Q: The target is a glycosyltransferase from Klebsiella pneumoniae: MVSGRIEPRKNQIRIINDLCTTNYKICFVGGANENNAIYFDKFMELINRFPNMMYLGKVSPEEMTRLYYKSKIHISASWFEVSSLVDLEAYYCGCSVISSKNGYTSELLGERVFYFDPKENENLSAVVGDAMKAIPVKDYKEFIAMHHDWEINSLKLLRDLEYKIEGRNV

The starting binder is a nanobody: EVQLVESGGGLVQTGGSLRLSCTASGSISDFLQMGWYRQVPGTQYELVAGIYNERYINYEDSVKGRFTISRDNAKNTLYLQMNSLKPEDTGMYYCAGFLRSRLERSWGQGTQVTVSS

Predicted structure:
């Protein structure tokens, strides 16, 4: 699963190019960015080309949560990222997370997740292979149950901070 | 379960035309993206034509200008109009679509297109 607006910063085309010849089924979720029509047209060309690539468009928050629960892996390959809320949401929903090294996820999750550097000639297929072998953290569900109110409030707070920071930096 | 059924394949001479049809057992509007794919035996599937949300249409370079994909939601049918057929167009043609509710691509059984010299 790959979440985020379809735009150059999110680097979805790199994910397709690195994984298009694999048997992995990859679902992209997020609205189009009208300011990046050329990028979106290229993205859609690749989505239609490769039968293992799927695009859902924009979804409700409730549907997003269901998608996290259904997905084994969440991938972020962003060139830069102001917030790690999607990485955190995916992690606490039971995904194995591959995060961009150019985000803040390492400060929050550390070694709990896998990392990808879009600036290097790193093989995303190899990182996905390692993430697919990971056993979901059993205590993650127990941790959520014990810290249910804290987790919900922390995710809400982090989402509010992301929204505020993006508004200042965009 | 929504099924896709192709029809309209057959044997045609070089320069001829065929119209492939793909009929859905449920509503075709439940598919976010649909396309026609072809396979030369022993190889991977190749996109022939794709359509997403009736707005984003792609063609494989070798068929561009000769083939036209279209979608008729009222008839629950995806079409491929194939004109100026060449021997290189010979293959098994599959209709496929991404069904949102299942998060899976559904495939038809295929229809054979054979273009004679």
């Amino acid at each position: 699963m790959v979440s985020g607006r379809i735009e150059p910063r999110k680097n979805q085309i790199r994910i397709i190019n690195d994984l298009c010849t694999t048997n992995y089924k990859i679902c992209f979720v997020g609205g189009a960015n009208e300011n990046n029509a050329i990028y979106f047209d290229k993205f859609m060309e690749l989505i239609n080309r490769f039968p293992n690539m799927m695009y859902l468009g924009k979804v409700s928050p409730e549907e997003m949560t269901r998608l996290y629960y259904k997905s084994k892996i969440h991938i972020s390959a962003s060139w830069f990222e102001v917030s790690s809320l999607v990485d955190l949401e995916a992690y606490y929903c039971g995904c194995s997370v591959i995060s961009s090294k150019n985000g803040y996820t390492s400060e929050l999750l550390g070694e709990r997740v896998f990392y990808f550097d879009p600036k290097e000639n790193e093989n995303l297929s190899a990182v996905v292979g390692d993430a697919m072998k990971a056993i979901p953290v059993k205590d993650y569900k127990e941790f959520i149950a014990m810290h249910h109110d804290w987790e919900i409030n922390s995710l809400k707070l982090l989402r509010d901070l992301e929204y505020k920071i993006e508004g200042r930096n965009v | 379960e929504v099924q896709l059924v192709e029809s309209g394949g057959g044997l045609v001479q070089t320069g001829g035309s065929l119209r492939l049809s793909c009929t859905a057992s449920g509503s075709i509007s439940d598919f976010l993206q649909m396309g026609w794919y072809r396979q030369v035996p022993g190889t991977q599937y190749e996109l022939v034509a794709g359509i997403y949300n009736e707005r984003y249409i792609n063609y494989e370079d070798s068929v561009k200008g000769r083939f036209t994909i279209s979608r008729d939601n009222a008839k629950n049918t995806l079409y491929l109009q194939m004109n100026s057929l060449k021997p290189e167009d010979t293959g098994m043609y599959y209709c496929a679509g991404f069904l949102r509710s299942r998060l899976e691509r559904s495939w038809g059984q295929g229809t054979q297109v054979t273009v004679s010299s």

All structures and changes in binding discussed here are computed predictions, not laboratory observations.

What does F98I+E104D do?

A: It scores far below the starting design. In the binder's CDR3 loop, Phe98 rests against target Met54 and Leu56, while Glu104 has no lasting contact. The variant cannot be placed reliably on the target. Isoleucine may cover that hydrophobic patch less well than a ring, but the two mutations cannot be judged separately.

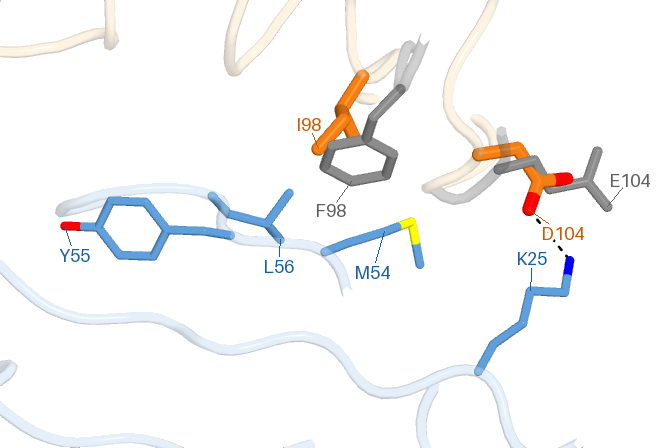
F98I+E104D near target Met54, Tyr55 and Leu56, with old side chains gray, new ones orange and target residues blue. Here and below, any dashes link polar atoms that lie close in one sampled model; the text follows the consensus of the predictions, so the two can differ.

Q: What about Y52T+R100L?

A: It ranks far lower, with no dependable binding geometry. Binder Tyr52, in CDR2, lies against target Met44 and Tyr55. Arg100, in CDR3, leans on target Leu56, hydrogen-bonds to its backbone and forms a salt bridge with Glu63. Threonine offers less surface, and leucine has no charge to pair.

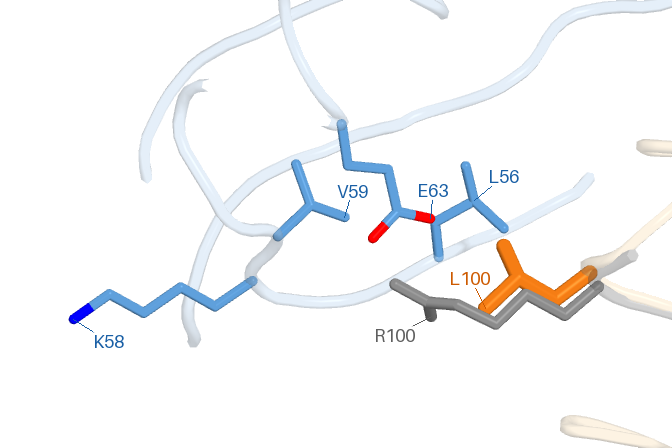
R100L laid onto the earlier pose, near target Leu56 and Glu63.

Q: And Y52V+Y56F?

A: This is computed to be strongly unfavorable. Binder Tyr56, also in CDR2, covers Phe40 and Met44 on a target helix. Phenylalanine keeps that ring while valine removes the one at 52, a plausible cost, though the variant's placement is too uncertain to tell.

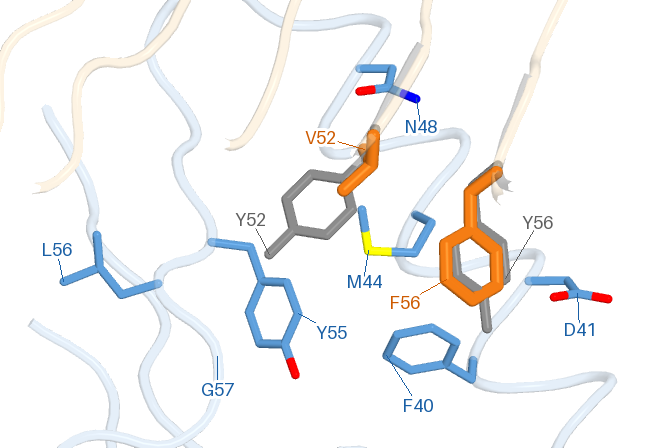
Y52V+Y56F near target Phe40, Met44 and Tyr55.

Q: How does L32I+R100H fare?

A: It scores below the start. Leu32, in CDR1, packs against target Leu56, whereas isoleucine only grazes Tyr55 and Leu56. Binder His100 still meets Leu56 but loses the backbone hydrogen bond and the Glu63 salt bridge, as fits a shorter, mostly neutral side chain.

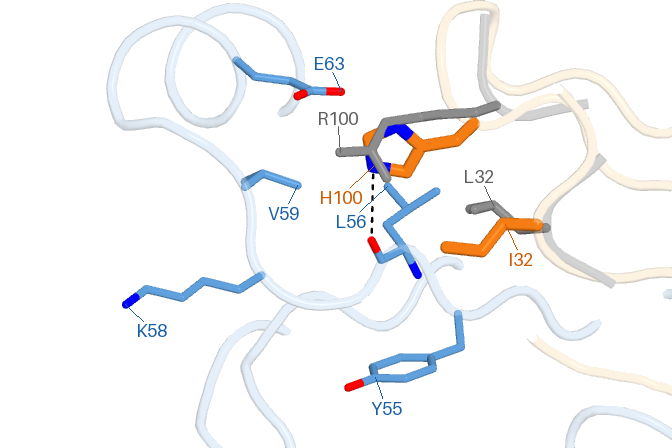
L32I+R100H near target Tyr55, Leu56 and Glu63.

Q: What happens with N53S+E54D?

A: It ranks higher and becomes the incumbent, so both mutations carry forward. Neither CDR2 position holds a steady contact before or after, so their contacts do not explain the gain. The shorter side chains might favor a useful loop shape.

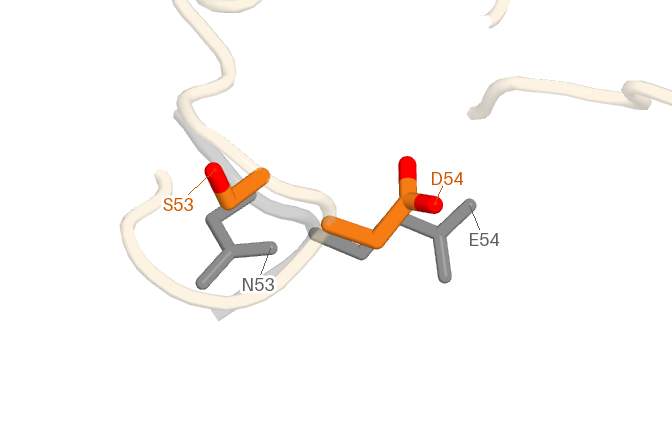
N53S+E54D, with no target residue close enough to draw.

Q: On that background, what does I51T+Y52V do?

A: It scores far below the incumbent. Binder position 51 only brushes target Asn48 either way. The incumbent's Tyr52 touches target Met44 and Tyr55 and hydrogen-bonds to the Tyr55 backbone; valine keeps only Met44, perhaps for lack of reach. Binder Gln33 also trades its bond to target Asn48 for contacts with Ile47, Met53 and Met54.

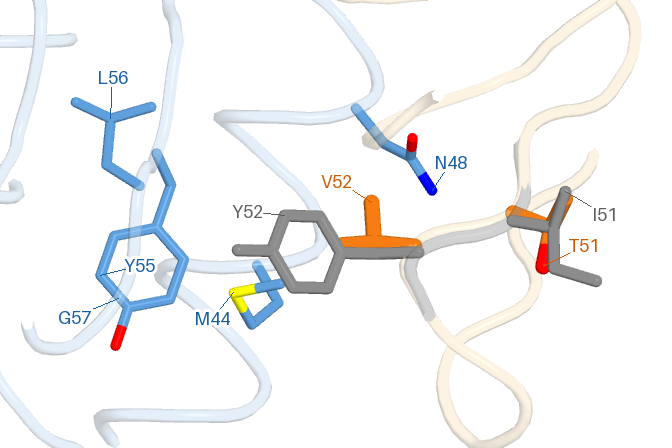
I51T+Y52V near target Met44, Asn48 and Tyr55.

Q: And Y52G+F98G?

A: It ranks lower. Without the rings, binder position 52 loses its contacts and 98 merely skims target Met54. Binder Arg100 lets go of target Glu63, binder Leu103 leaves target Leu56, and binder Gln33 shifts from target Asn48 to Met44, Ile47 and Tyr55, possibly filling some vacated space.

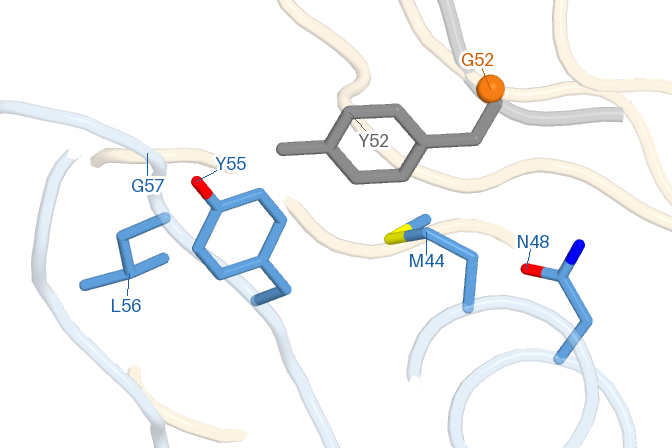
Y52G near target Met44 and Tyr55.

Q: How about Y52G+F98H?

A: That scores far below the incumbent, and no trustworthy pose emerges. The binder again lacks the Tyr52 ring, and polar histidine may suit target Met54 and Leu56 poorly. The contacts do not establish why glycine at 98 costs less.

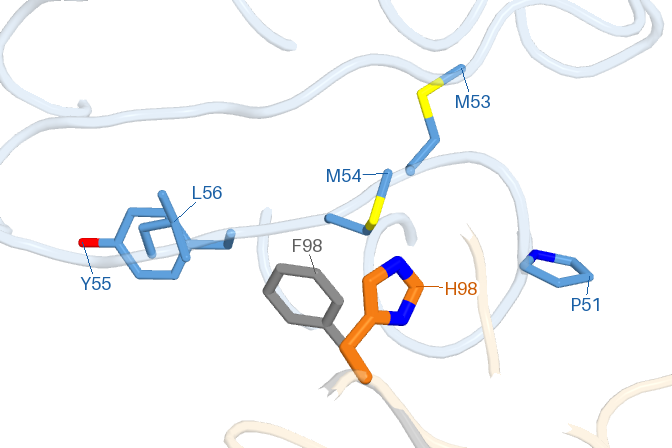
F98H laid onto the earlier pose, near target Met54 and Leu56.

Q: What comes of G50P+R100Y?

A: It is computed to be very unfavorable, with no reliable placement. Binder Gly50 lightly touches target Asn48, and proline could strain the backbone there in CDR2. Tyrosine at 100 cannot replace arginine's charge opposite target Glu63.

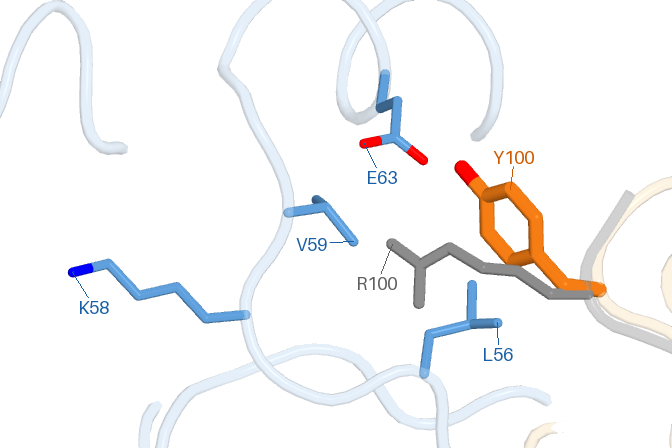
R100Y laid onto the earlier pose, near target Leu56 and Glu63.

Q: Where does Y56F+E104R land?

A: It ranks below the incumbent. Binder Phe56 retains tyrosine's packing against target Phe40 and Met44, and binder Arg104 makes only glancing contact with target Met54. The charge reversal in CDR3 might matter, but the contacts show no clear cause.

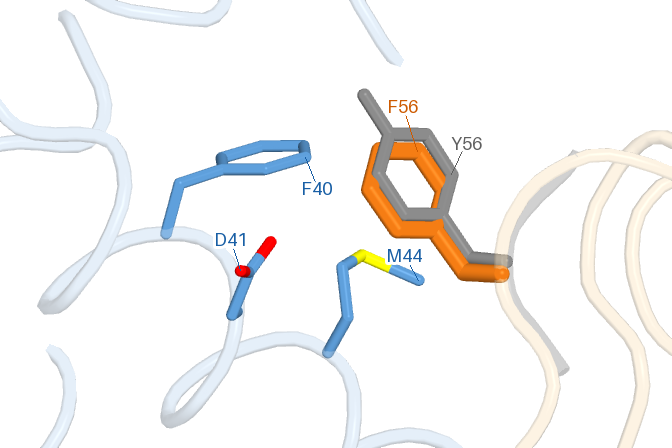
Y56F near target Phe40, Asp41 and Met44.

Q: And Y56R+N58K?

A: It ranks far lower, and its binding mode is unresolved. Binder Asn58, in CDR2, sits against target Glu45 and hydrogen-bonds to Asn48. Long, positive side chains may disrupt both that polar fit and the aromatic packing at 56, despite the target's nearby acidic residues.

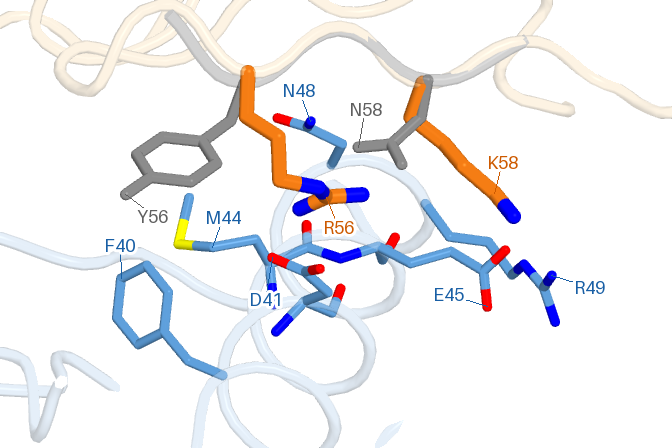
Y56R+N58K laid onto the earlier pose, near target Phe40, Met44, Glu45 and Asn48.

Q: What does L32F+F98Q give?

A: It scores far below the incumbent, without a credible pose. Binder Leu32 and Phe98 both touch target Leu56. A ring at 32 could crowd that spot, while glutamine at 98 offers a polar amide to a greasy surface.

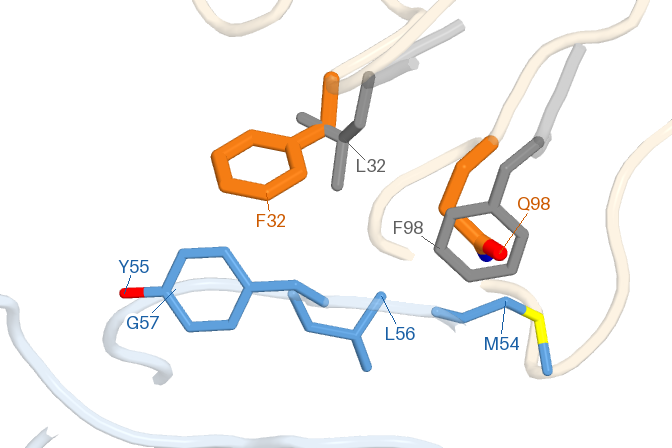
L32F+F98Q near target Met54 and Leu56.

Q: What about Y52V+F98W?

A: The pair is computed to be strongly unfavorable, and the new contacts are uncertain. Valine again removes the binder's Tyr52 ring. Tryptophan stays aromatic but may be too bulky for phenylalanine's place against target Met54 and Leu56.

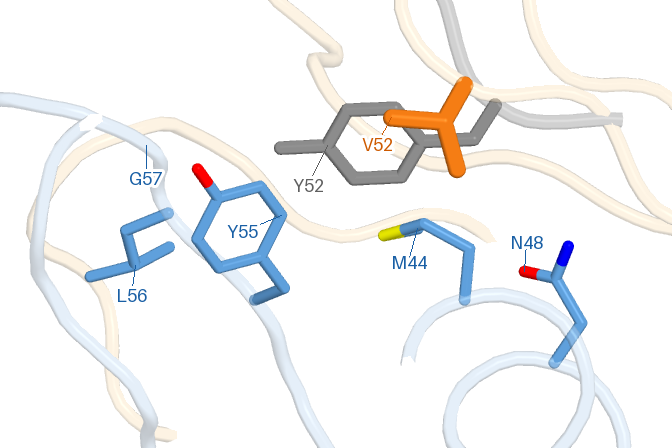
Y52V near target Met44 and Tyr55.

Q: And Y52F+F98L?

A: It ranks far lower, with no convincing placement, although both mutations are conservative. The binder loses a hydroxyl at 52, which may supply the bond to the target's Tyr55 backbone, and a flat ring at 98. Hydrophobicity alone seems insufficient for this pair.

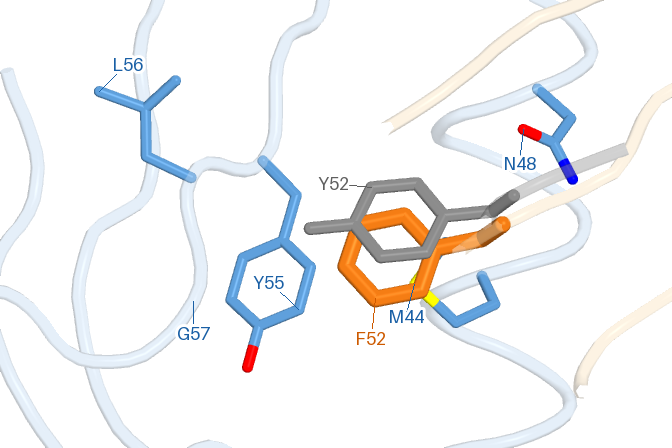
Y52F near target Met44 and Tyr55.

Q: How does I51N+N58R compare?

A: It scores far below the incumbent and cannot be positioned with confidence. Binder Ile51 hardly meets the target, so asparagine may instead disturb the nanobody's own packing. Arginine at 58 may be too long to reproduce the bond to target Asn48.

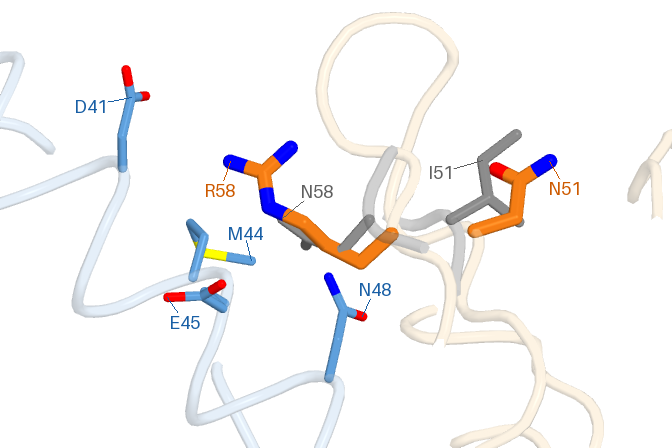
I51N+N58R near target Glu45 and Asn48.

Q: What happens with Y56F+L99H?

A: It scores above the incumbent and replaces it, so both mutations stay. Binder Phe56 still covers target Phe40 and Met44, and its backbone now hydrogen-bonds to Asn48. Position 99, in CDR3, has no stable contact either way, and binder Arg105 loses its bond to the target's Met53 backbone. Since Y56F also appears in a lower-ranking variant, the credit belongs to the pair.

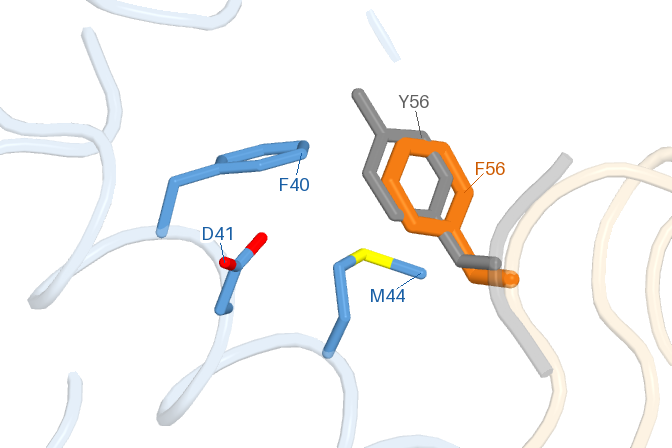
Y56F beside target Phe40, Asp41 and Met44.

Q: From there, what does I28V+S101L do?

A: It ranks far lower. Neither position 28 in CDR1 nor 101 in CDR3 steadily touches the target before or after, yet binder Arg100 loses its salt bridge to target Glu63. A bulky neighbor might reshape CDR3, although I28V could also contribute.

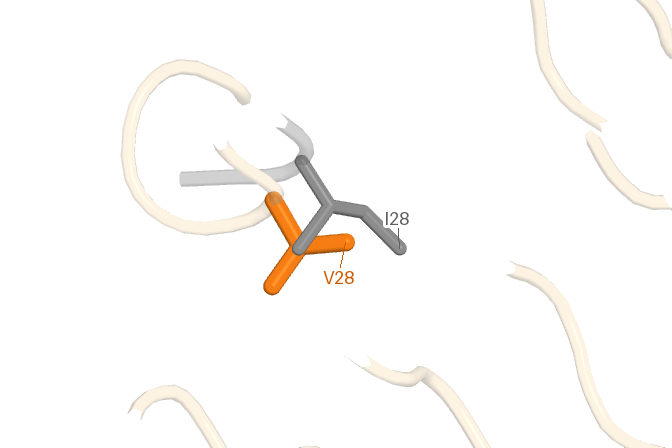
I28V, with no target residue near enough to draw.

Q: And S101L+R105Q?

A: It is computed to be highly unfavorable. Binder Leu101 just grazes target Lys70. Gln105, in CDR3, keeps arginine's bond to the target's Pro51 backbone but loses the packing against it. Binder Gln33 moves from target Asn48 to the Met53 and Tyr55 backbones, and framework Tyr37 and Leu47 also lose their hold on Asn48, suggesting a wider shift.

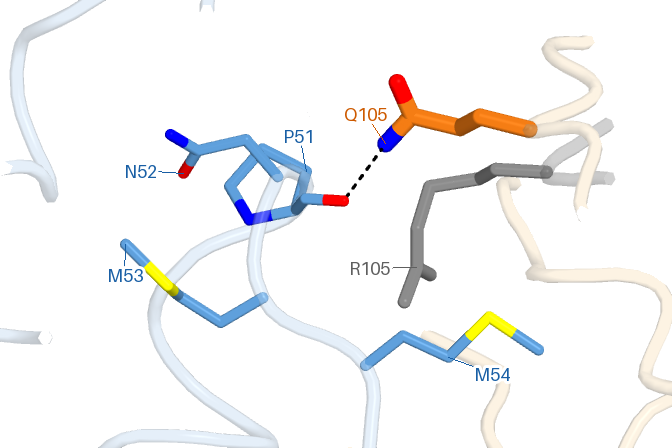
R105Q near target Pro51 and Met53.

Q: Which design ranks highest overall?

A: The one carrying N53S+E54D+Y56F+L99H, which scores far above the start and has a moderately confident predicted interface: EVQLVESGGGLVQTGGSLRLSCTASGSISDFLQMGWYRQVPGTQYELVAGIYSDRFINYEDSVKGRFTISRDNAKNTLYLQMNSLKPEDTGMYYCAGFHRSRLERSWGQGTQVTVSS

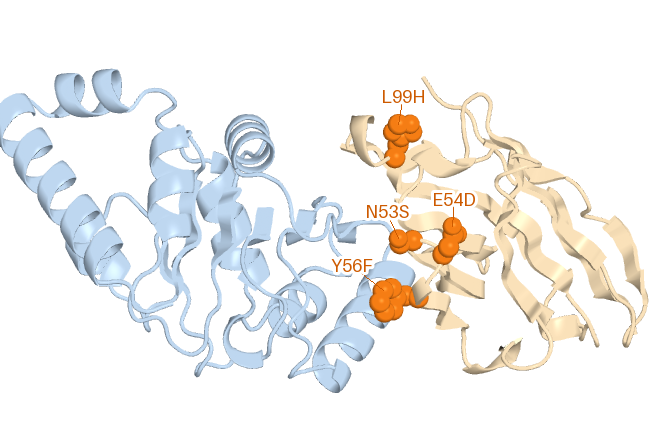
The whole final complex, with the target pale blue, the binder pale orange and the mutated side chains as orange spheres.

Q: What does this target want from a binder?

A: The predictions favor aromatic cover for its hydrophobic surface: binder Tyr52 on target Met44 and Tyr55, a ring at binder 56 on target Phe40 and Met44, and binder Phe98 on target Met54 and Leu56, supported by the binder's Leu32 and Leu103. Around these, they favor binder Arg100 paired with target Glu63, hydrogen bonds from binder Gln33, Tyr37 and Asn58 to target Asn48, and binder Arg105 and Trp107 against target Pro51.

They disfavor variants that replace the binder's Tyr52, Phe98 or Arg100, or put long positive side chains at 58 or leucine at 101, though paired mutations leave individual blame uncertain. The predicted gains come from keeping the contacting rings and charge while adjusting nearby loop positions.